An aspartate on a strand of the target, a Regulator of ribonuclease activity B domain-containing protein from Alphaproteobacteria, sits amid the CDR-H2 side chains of an antibody Fv. The site also includes a hydrophobic helix face, a charged loop and an aromatic tail. All structures and outcomes here are computed, and none has been checked by experiment.

Target: MSLFEDNATILRKIESDGNDLGSPRSIDFCHIFPDKISADAFAQVAETEGFAIAVEEVERETNPWDVTVSKEMTPTCSAITDTEERLDALARSYQGRADGWGFFNV

Starting design: VH: EVQLVQSGAEVKKPGASVKVSCKASGYTFLLYNMHWVRQAPGQGLEWIGYIRTQTGSTTYRRKFQGRVTMTADTSTSTVYMELSSLRSEDTAVYYCARSLTQPHYFDYWGQGTLVTVSS VL: DVQVTQSPSSLSASVGDRVTITCRSSQSLLDSFGINKLSWYLHKPGKAPQLLIYEASNRASGVPDRFSGSGSGTDFTLTISSLQPEDFATYYCQQSRKHPLTFGQGTKVEIK

Predicted structure:
């Protein structure tokens, strides 16, 4: 399955569980990195692209640095997938990778 | 209503493994992480780690690395925690607890599963 | 590791008393957004722990208004304004600013 098809499946489940996908909301995109320097470099670029940033060290043997970047958008499959792909490519240029996405909602 | 229902009590011998399940209902499983926390008799709460249900990514407290495995089955909305090479000090009540991606606080907990490790 | 230490370890109180429990962290729990990553739980034997307070001062859904949280940075307080029979339990603070996530040692609130 493509990333788009995977996200479509996730979004259908989210909607079927009663969540509204028609309104803008803050979407969190998660990434993992091998070291703080790489995590901070990714975060700095993402911040210049308008994302809010959270950097956290976690207890994981490999890639112990989490960077969550957040931006308000309507959670359509194309918007989420395009953003996830662009951020994954950026993360990989700093030896990291994408690790999912999500949002708060009722 | 949000519910986390865990598997029943287990009695194990040292060196064995135990696998505890936690079935979630009443909420969107893929939007929440699942943590495991234990309480040994007469002791406080001890965080074990968590799994990100959307991706299967896991993070384990260092003292448990190499002995703990967490998995998620999205088709049944169930998380599993397996602890291997059991010792008597692993005797505890094991809780699953959900959190959002961030922050990591636990708004709903399972009922607990007593695991007893004895000869 | 970030350590959180509760005081007192236990206390005896009567129904109707005002109770305060403190939680001190070895490091600041403020994140880059100004959010204190501290929560409070109530735990009774044989029951699941129950979230009372999140982000230092926000009451969780369904929690009575006699429970309140305050503090910032390294020093936090849980207050029960008028202790009820169902409030005799062990209380835990928990930090989520850094891994590993850690709990205070607990404060047991007992009937005097």

Numbering is sequential along each chain. Binder residues carry VH or VL, and all others, such as that aspartate, D99, are the target's. Each round modifies the reference, the best design so far.

What happens with VH F29K, at a CDR-H1 position with no lasting target contact? It is predicted to weaken binding and is dropped. The lysine lies against K13, while VH L31 shifts from I14 to C30 and W101. Like charges meeting, or a rearranged loop, could be responsible.

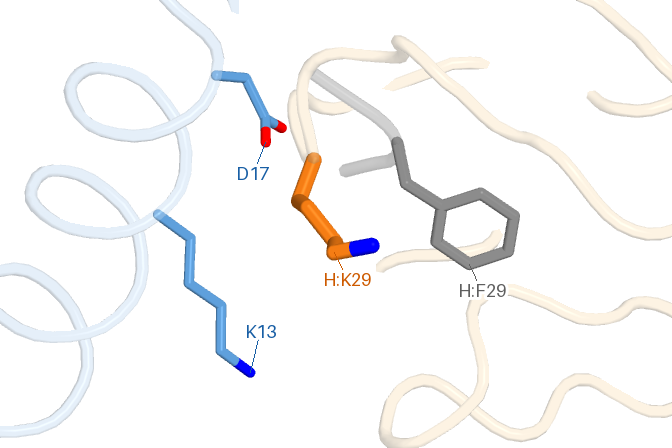
VH F29K near K13 and D17, with the old binder laid onto the new pose, the old side chain gray, the new orange and target residues blue. Throughout, dashed lines are the polar contacts of just the one model drawn; some don't hold up in repeat predictions, and the text doesn't count them.

How do VH Y27K, VH L31Q and VL H99F fare, when the old residues respectively graze D17, pack against I14 and rest on V58? The trio scores far below the reference. The lysine's backbone hydrogen-bonds to N19 and N105, and the phenylalanine keeps V58, but the glutamine moves to G102 and VH T28 also leaves I14. Uncovering this hydrophobic helix residue may contribute.

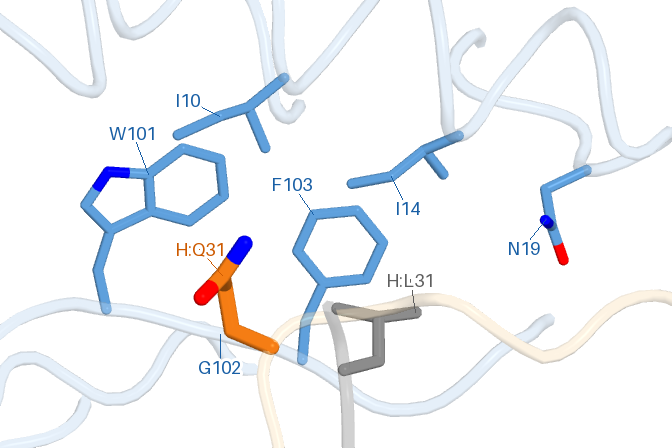
VH L31Q with I10, I14, W101 and G102.

VH L30 and VH Q54 touch I10, the latter also hydrogen-bonds to the W101 backbone, and VH T55 bonds to D99. What follows from VH L30I, VH Q54D and VH T55E? Binding is predicted to diminish sharply, and the complex cannot be placed reliably. Repulsion between the new carboxylates and D99 is plausible, though no substitution is isolated.

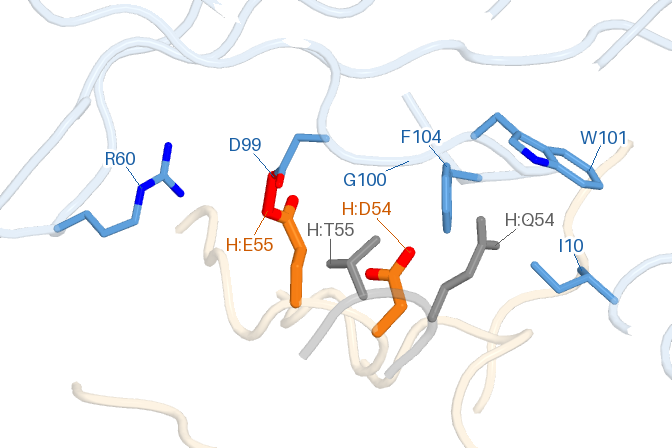
VH Q54D and VH T55E with I10, D99 and W101.

What about VH T58E, VH L100Q and VL K37R, where the threonine brushes R60, the leucine lies on F104 and the lysine has no regular partner? This set is expected to enhance affinity and becomes the reference. The glutamate still only brushes R60. The glutamine keeps F104 and adds a hydrogen bond to the N105 backbone, while the arginine forms a salt bridge with E56. Either polar link might explain the gain.

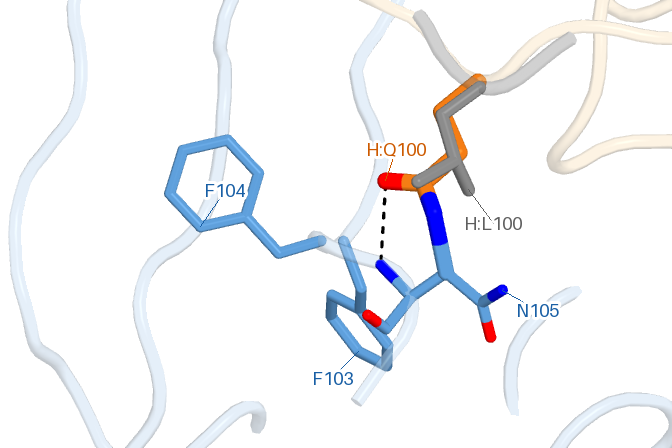
VH L100Q with F103, F104 and N105.

In CDR-H2, VH S57 hydrogen-bonds to D99. What does VH S57T do? It is predicted to strengthen binding and is carried forward. Threonine retains the bond and also packs against R60 and D99, so its extra methyl group probably fills space without costing the hydroxyl its partner.

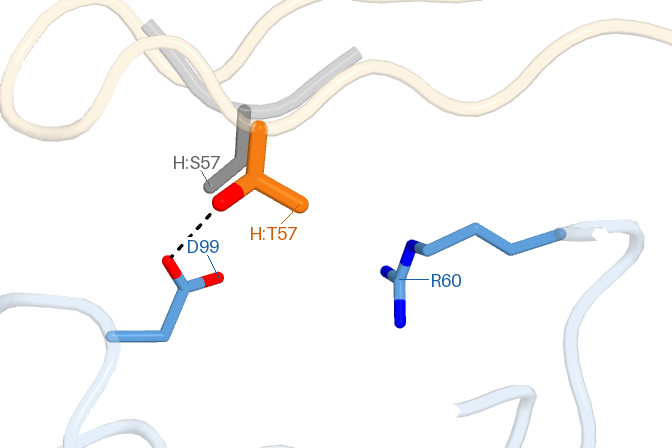
VH S57T with R60 and D99.

How does VH Q102R compare, given that this CDR-H3 glutamine rests on T68 and F104? It scores about level with the reference, which stays. Arginine keeps T68 and trades F104 for A54, while VH R62 gains a salt bridge with E59. The gains and loss appear to cancel.

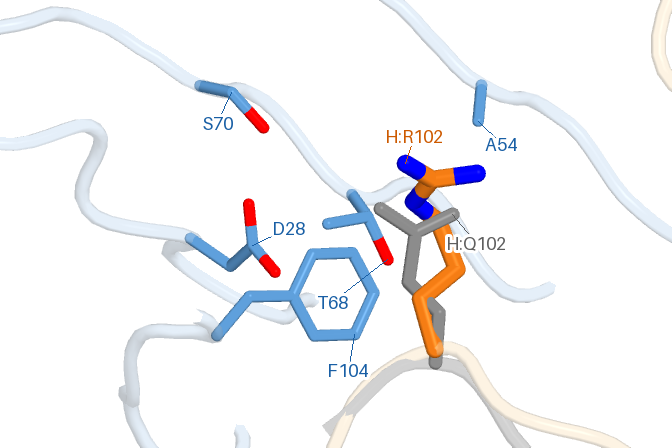
VH Q102R with A54, T68 and F104.

VL F33, in CDR-L1, covers strand residues I53 and A54. What is the effect of VL F33H? Predicted affinity is essentially unchanged, and phenylalanine remains. Histidine hydrogen-bonds to the I53 backbone, apparently a fair exchange for the nonpolar packing.

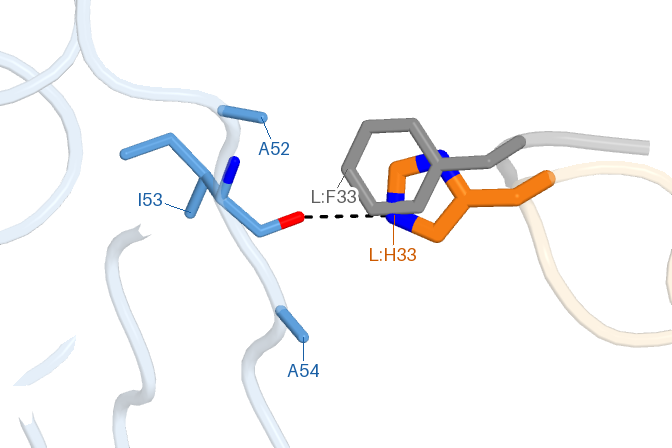
VL F33H with A52, I53 and A54.

VH T55 bonds to D99, VH Q100 now only skims the tail, and VL H99 packs against V58 and E59, bonding to the latter's backbone. Where do VH T55G, VH Q100R and VL H99Y lead? They are expected to reduce affinity greatly. Arginine packs against F104, but glycine gives up D99, and tyrosine lies on E56 and V58 without the backbone bond. The VL R37 salt bridge also disappears. Together, these lost polar links are the likely cost.

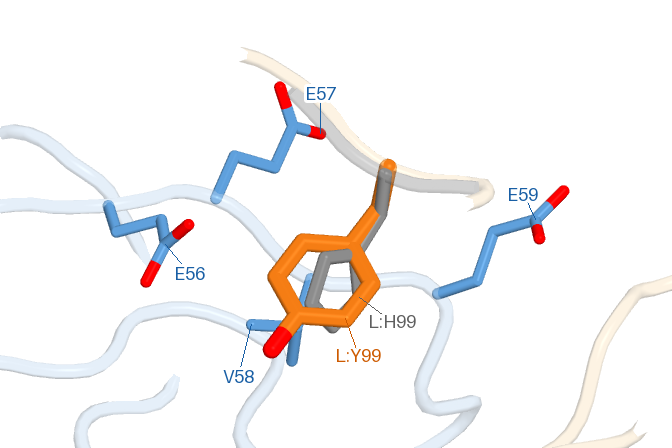
VL H99Y with E56, V58 and E59.

VH R52 touches C30 and holds D99 by a salt bridge and a bond to its backbone, VH T55 also bonds to D99, and VL F33 covers I53 and A54. What comes of VH R52Y, VH T55D and VL F33L? The variant scores far below the reference, with no dependable bound arrangement. Removing a positive charge beside D99 while adding a negative one probably hurts, though each substitution's share is unknown.

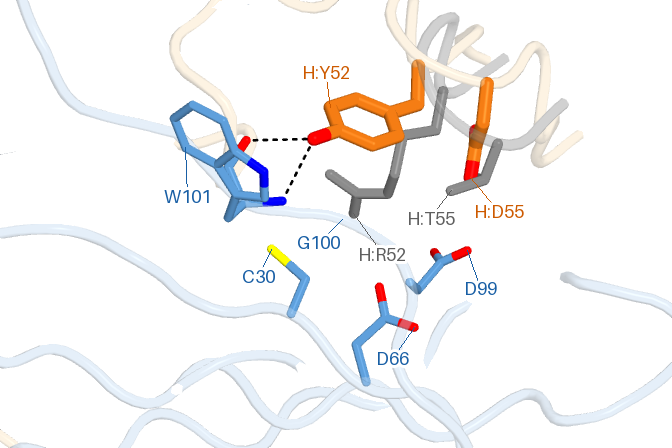
VH R52Y and VH T55D with C30, D66 and D99.

VH L31 contacts I10, I14 and W101, VH Y50 grazes R60 and D66, and VH Q54 meets G100 and bonds to the W101 backbone. How do VH L31V, VH Y50L and VH Q54Y perform? They are predicted to weaken binding severely. Valine loses I10, leucine falls out of contact, and tyrosine sits on I10 and G100 without the bond. VH R52 and VH Y60 also lose their bonds to the D99 and E59 backbones, suggesting that CDR-H2 is unseated.

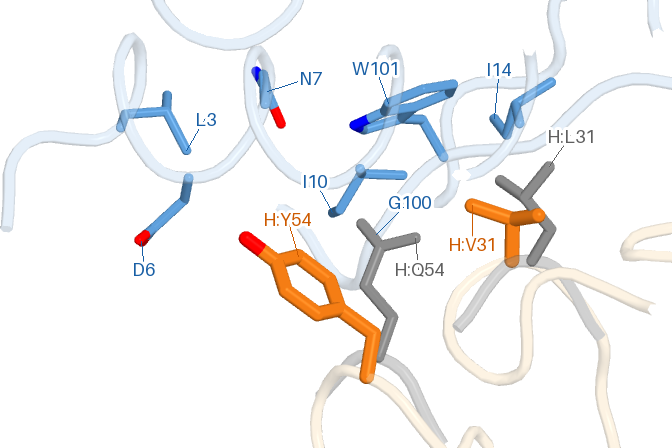
VH Q54Y and VH L31V with I10, I14, G100 and W101.

What results from VL P100H, where the CDR-L3 proline leans on E59? Predicted binding holds about steady, and the reference stands. Histidine also leans on E59. VH R62 gains a salt bridge there, perhaps offsetting the loss of the VH Y60 backbone bond and the VL R37 bridge to E56.

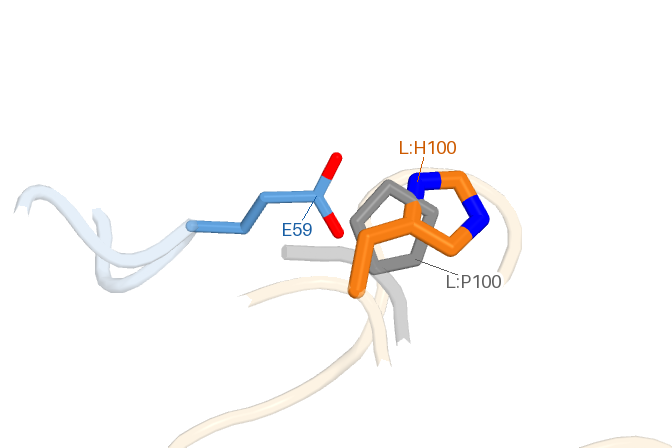
VL P100H with E59.

VH Y105, in CDR-H3, has no consistent target contact. What does VH Y105F bring? It is predicted to boost binding and joins the reference. The ring now packs against F104, VL Y54 reaches F104 and V106, and VH T101 meets G102, although VH L31 leaves W101. Shedding the hydroxyl seems to let the hydrophobic tail settle closer.

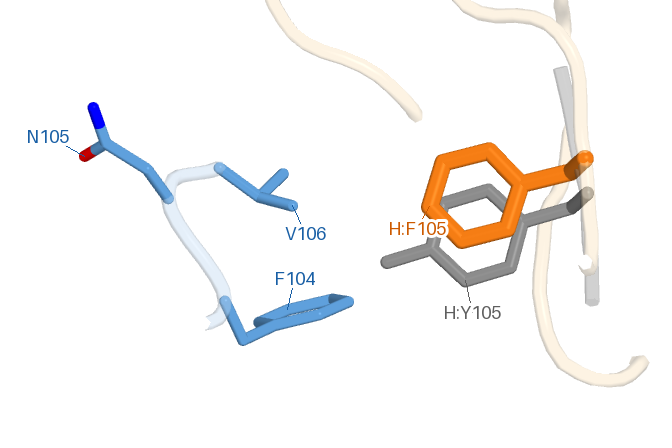
VH Y105F with F104, N105 and V106.

How does VH Y27N fare, when the tyrosine only skims K13 and D17? It scores below the reference. Asparagine still grazes D17, but VH L31 and VH T101 lose G102, and VH Q102 loses T68. The aromatic ring may help position the binding loops.

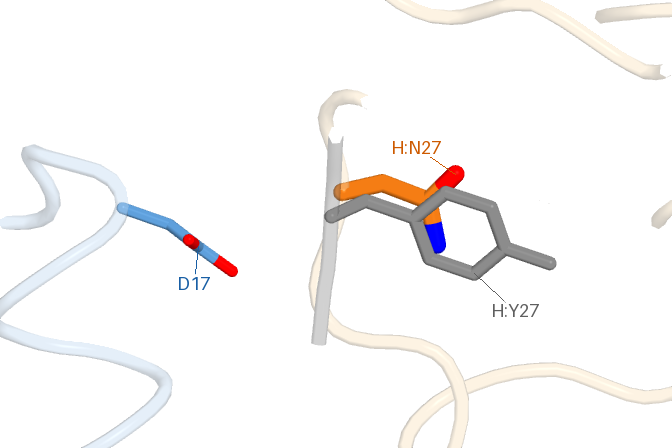
VH Y27N with D17.

VH T57 engages R60 and D99, VL R37 by now lacks a stable partner, and VL P100 touches E59. What happens with VH T57G, VL R37F and VL P100R? The combination is expected to reduce affinity steeply. Arginine forms a salt bridge with E59, but phenylalanine finds no partner, glycine scarcely reaches D99, and VH Y60 loses its backbone bond. Stripping away the threonine probably contributes, given its earlier benefit.

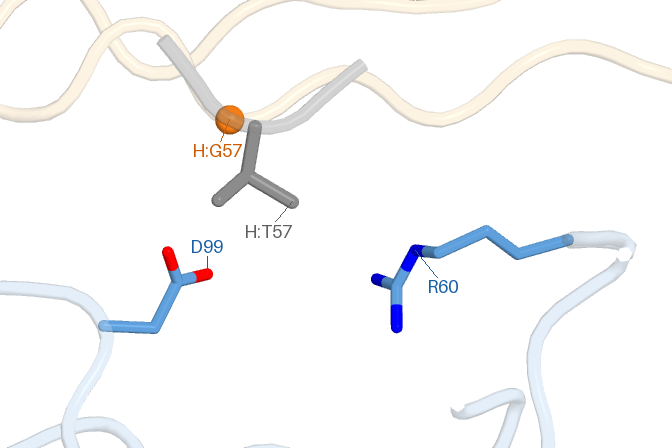
VH T57G with R60 and D99.

What does VL R37S do alone, replacing that same unpartnered CDR-L1 arginine? It is predicted to diminish binding and is set aside. Serine makes no lasting contact either. Elsewhere VH T101 loses G102, while VH R52 gains D66 and VH P103 gains F104. These contacts do not clearly explain the result.

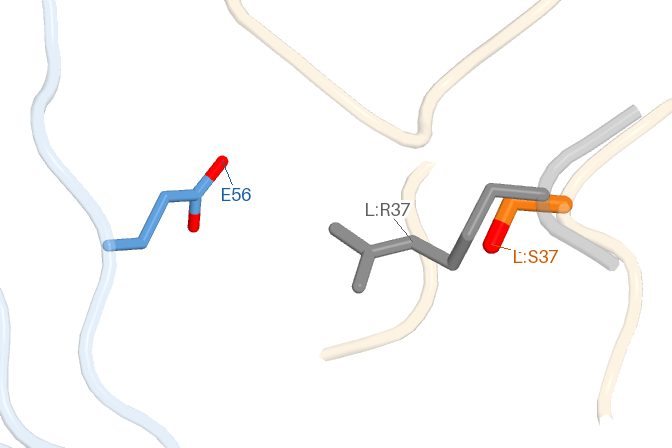
VL R37S with E56.

The best design carries VH S57T, VH T58E, VH L100Q, VH Y105F and VL K37R. It scores far above the start, with a confidently predicted interface.

Final design: VH: EVQLVQSGAEVKKPGASVKVSCKASGYTFLLYNMHWVRQAPGQGLEWIGYIRTQTGTETYRRKFQGRVTMTADTSTSTVYMELSSLRSEDTAVYYCARSQTQPHFFDYWGQGTLVTVSS VL: DVQVTQSPSSLSASVGDRVTITCRSSQSLLDSFGINRLSWYLHKPGKAPQLLIYEASNRASGVPDRFSGSGSGTDFTLTISSLQPEDFATYYCQQSRKHPLTFGQGTKVEIK

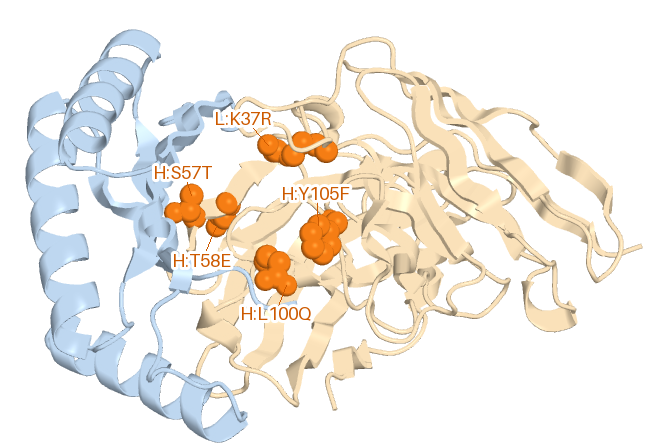
The final complex, with the target pale blue, the binder pale orange and side chains that differ from the start as orange spheres.

The predictions favor surrounding D99 with a positive charge at VH 52 and hydroxyl groups at VH 55 and VH 57, the latter preferably threonine. They favor hydrogen bonds to the target's backbone from VH Q54, VH Y60, VH Q100 and VL H99. Nonpolar surfaces suit nonpolar partners: leucines at VH 30 and VH 31 for I10 and I14, and phenylalanine at VH 105 for F104. VH Y27 and VL R37 are worth keeping despite little direct contact, whereas VH 102, VL 33 and VL 100 each tolerate an alternative. Lysine at VH 29 is best avoided. So, on the evidence of combined substitutions only, are acidic side chains or glycines facing D99, and bulky rings that displace backbone hydrogen bonds.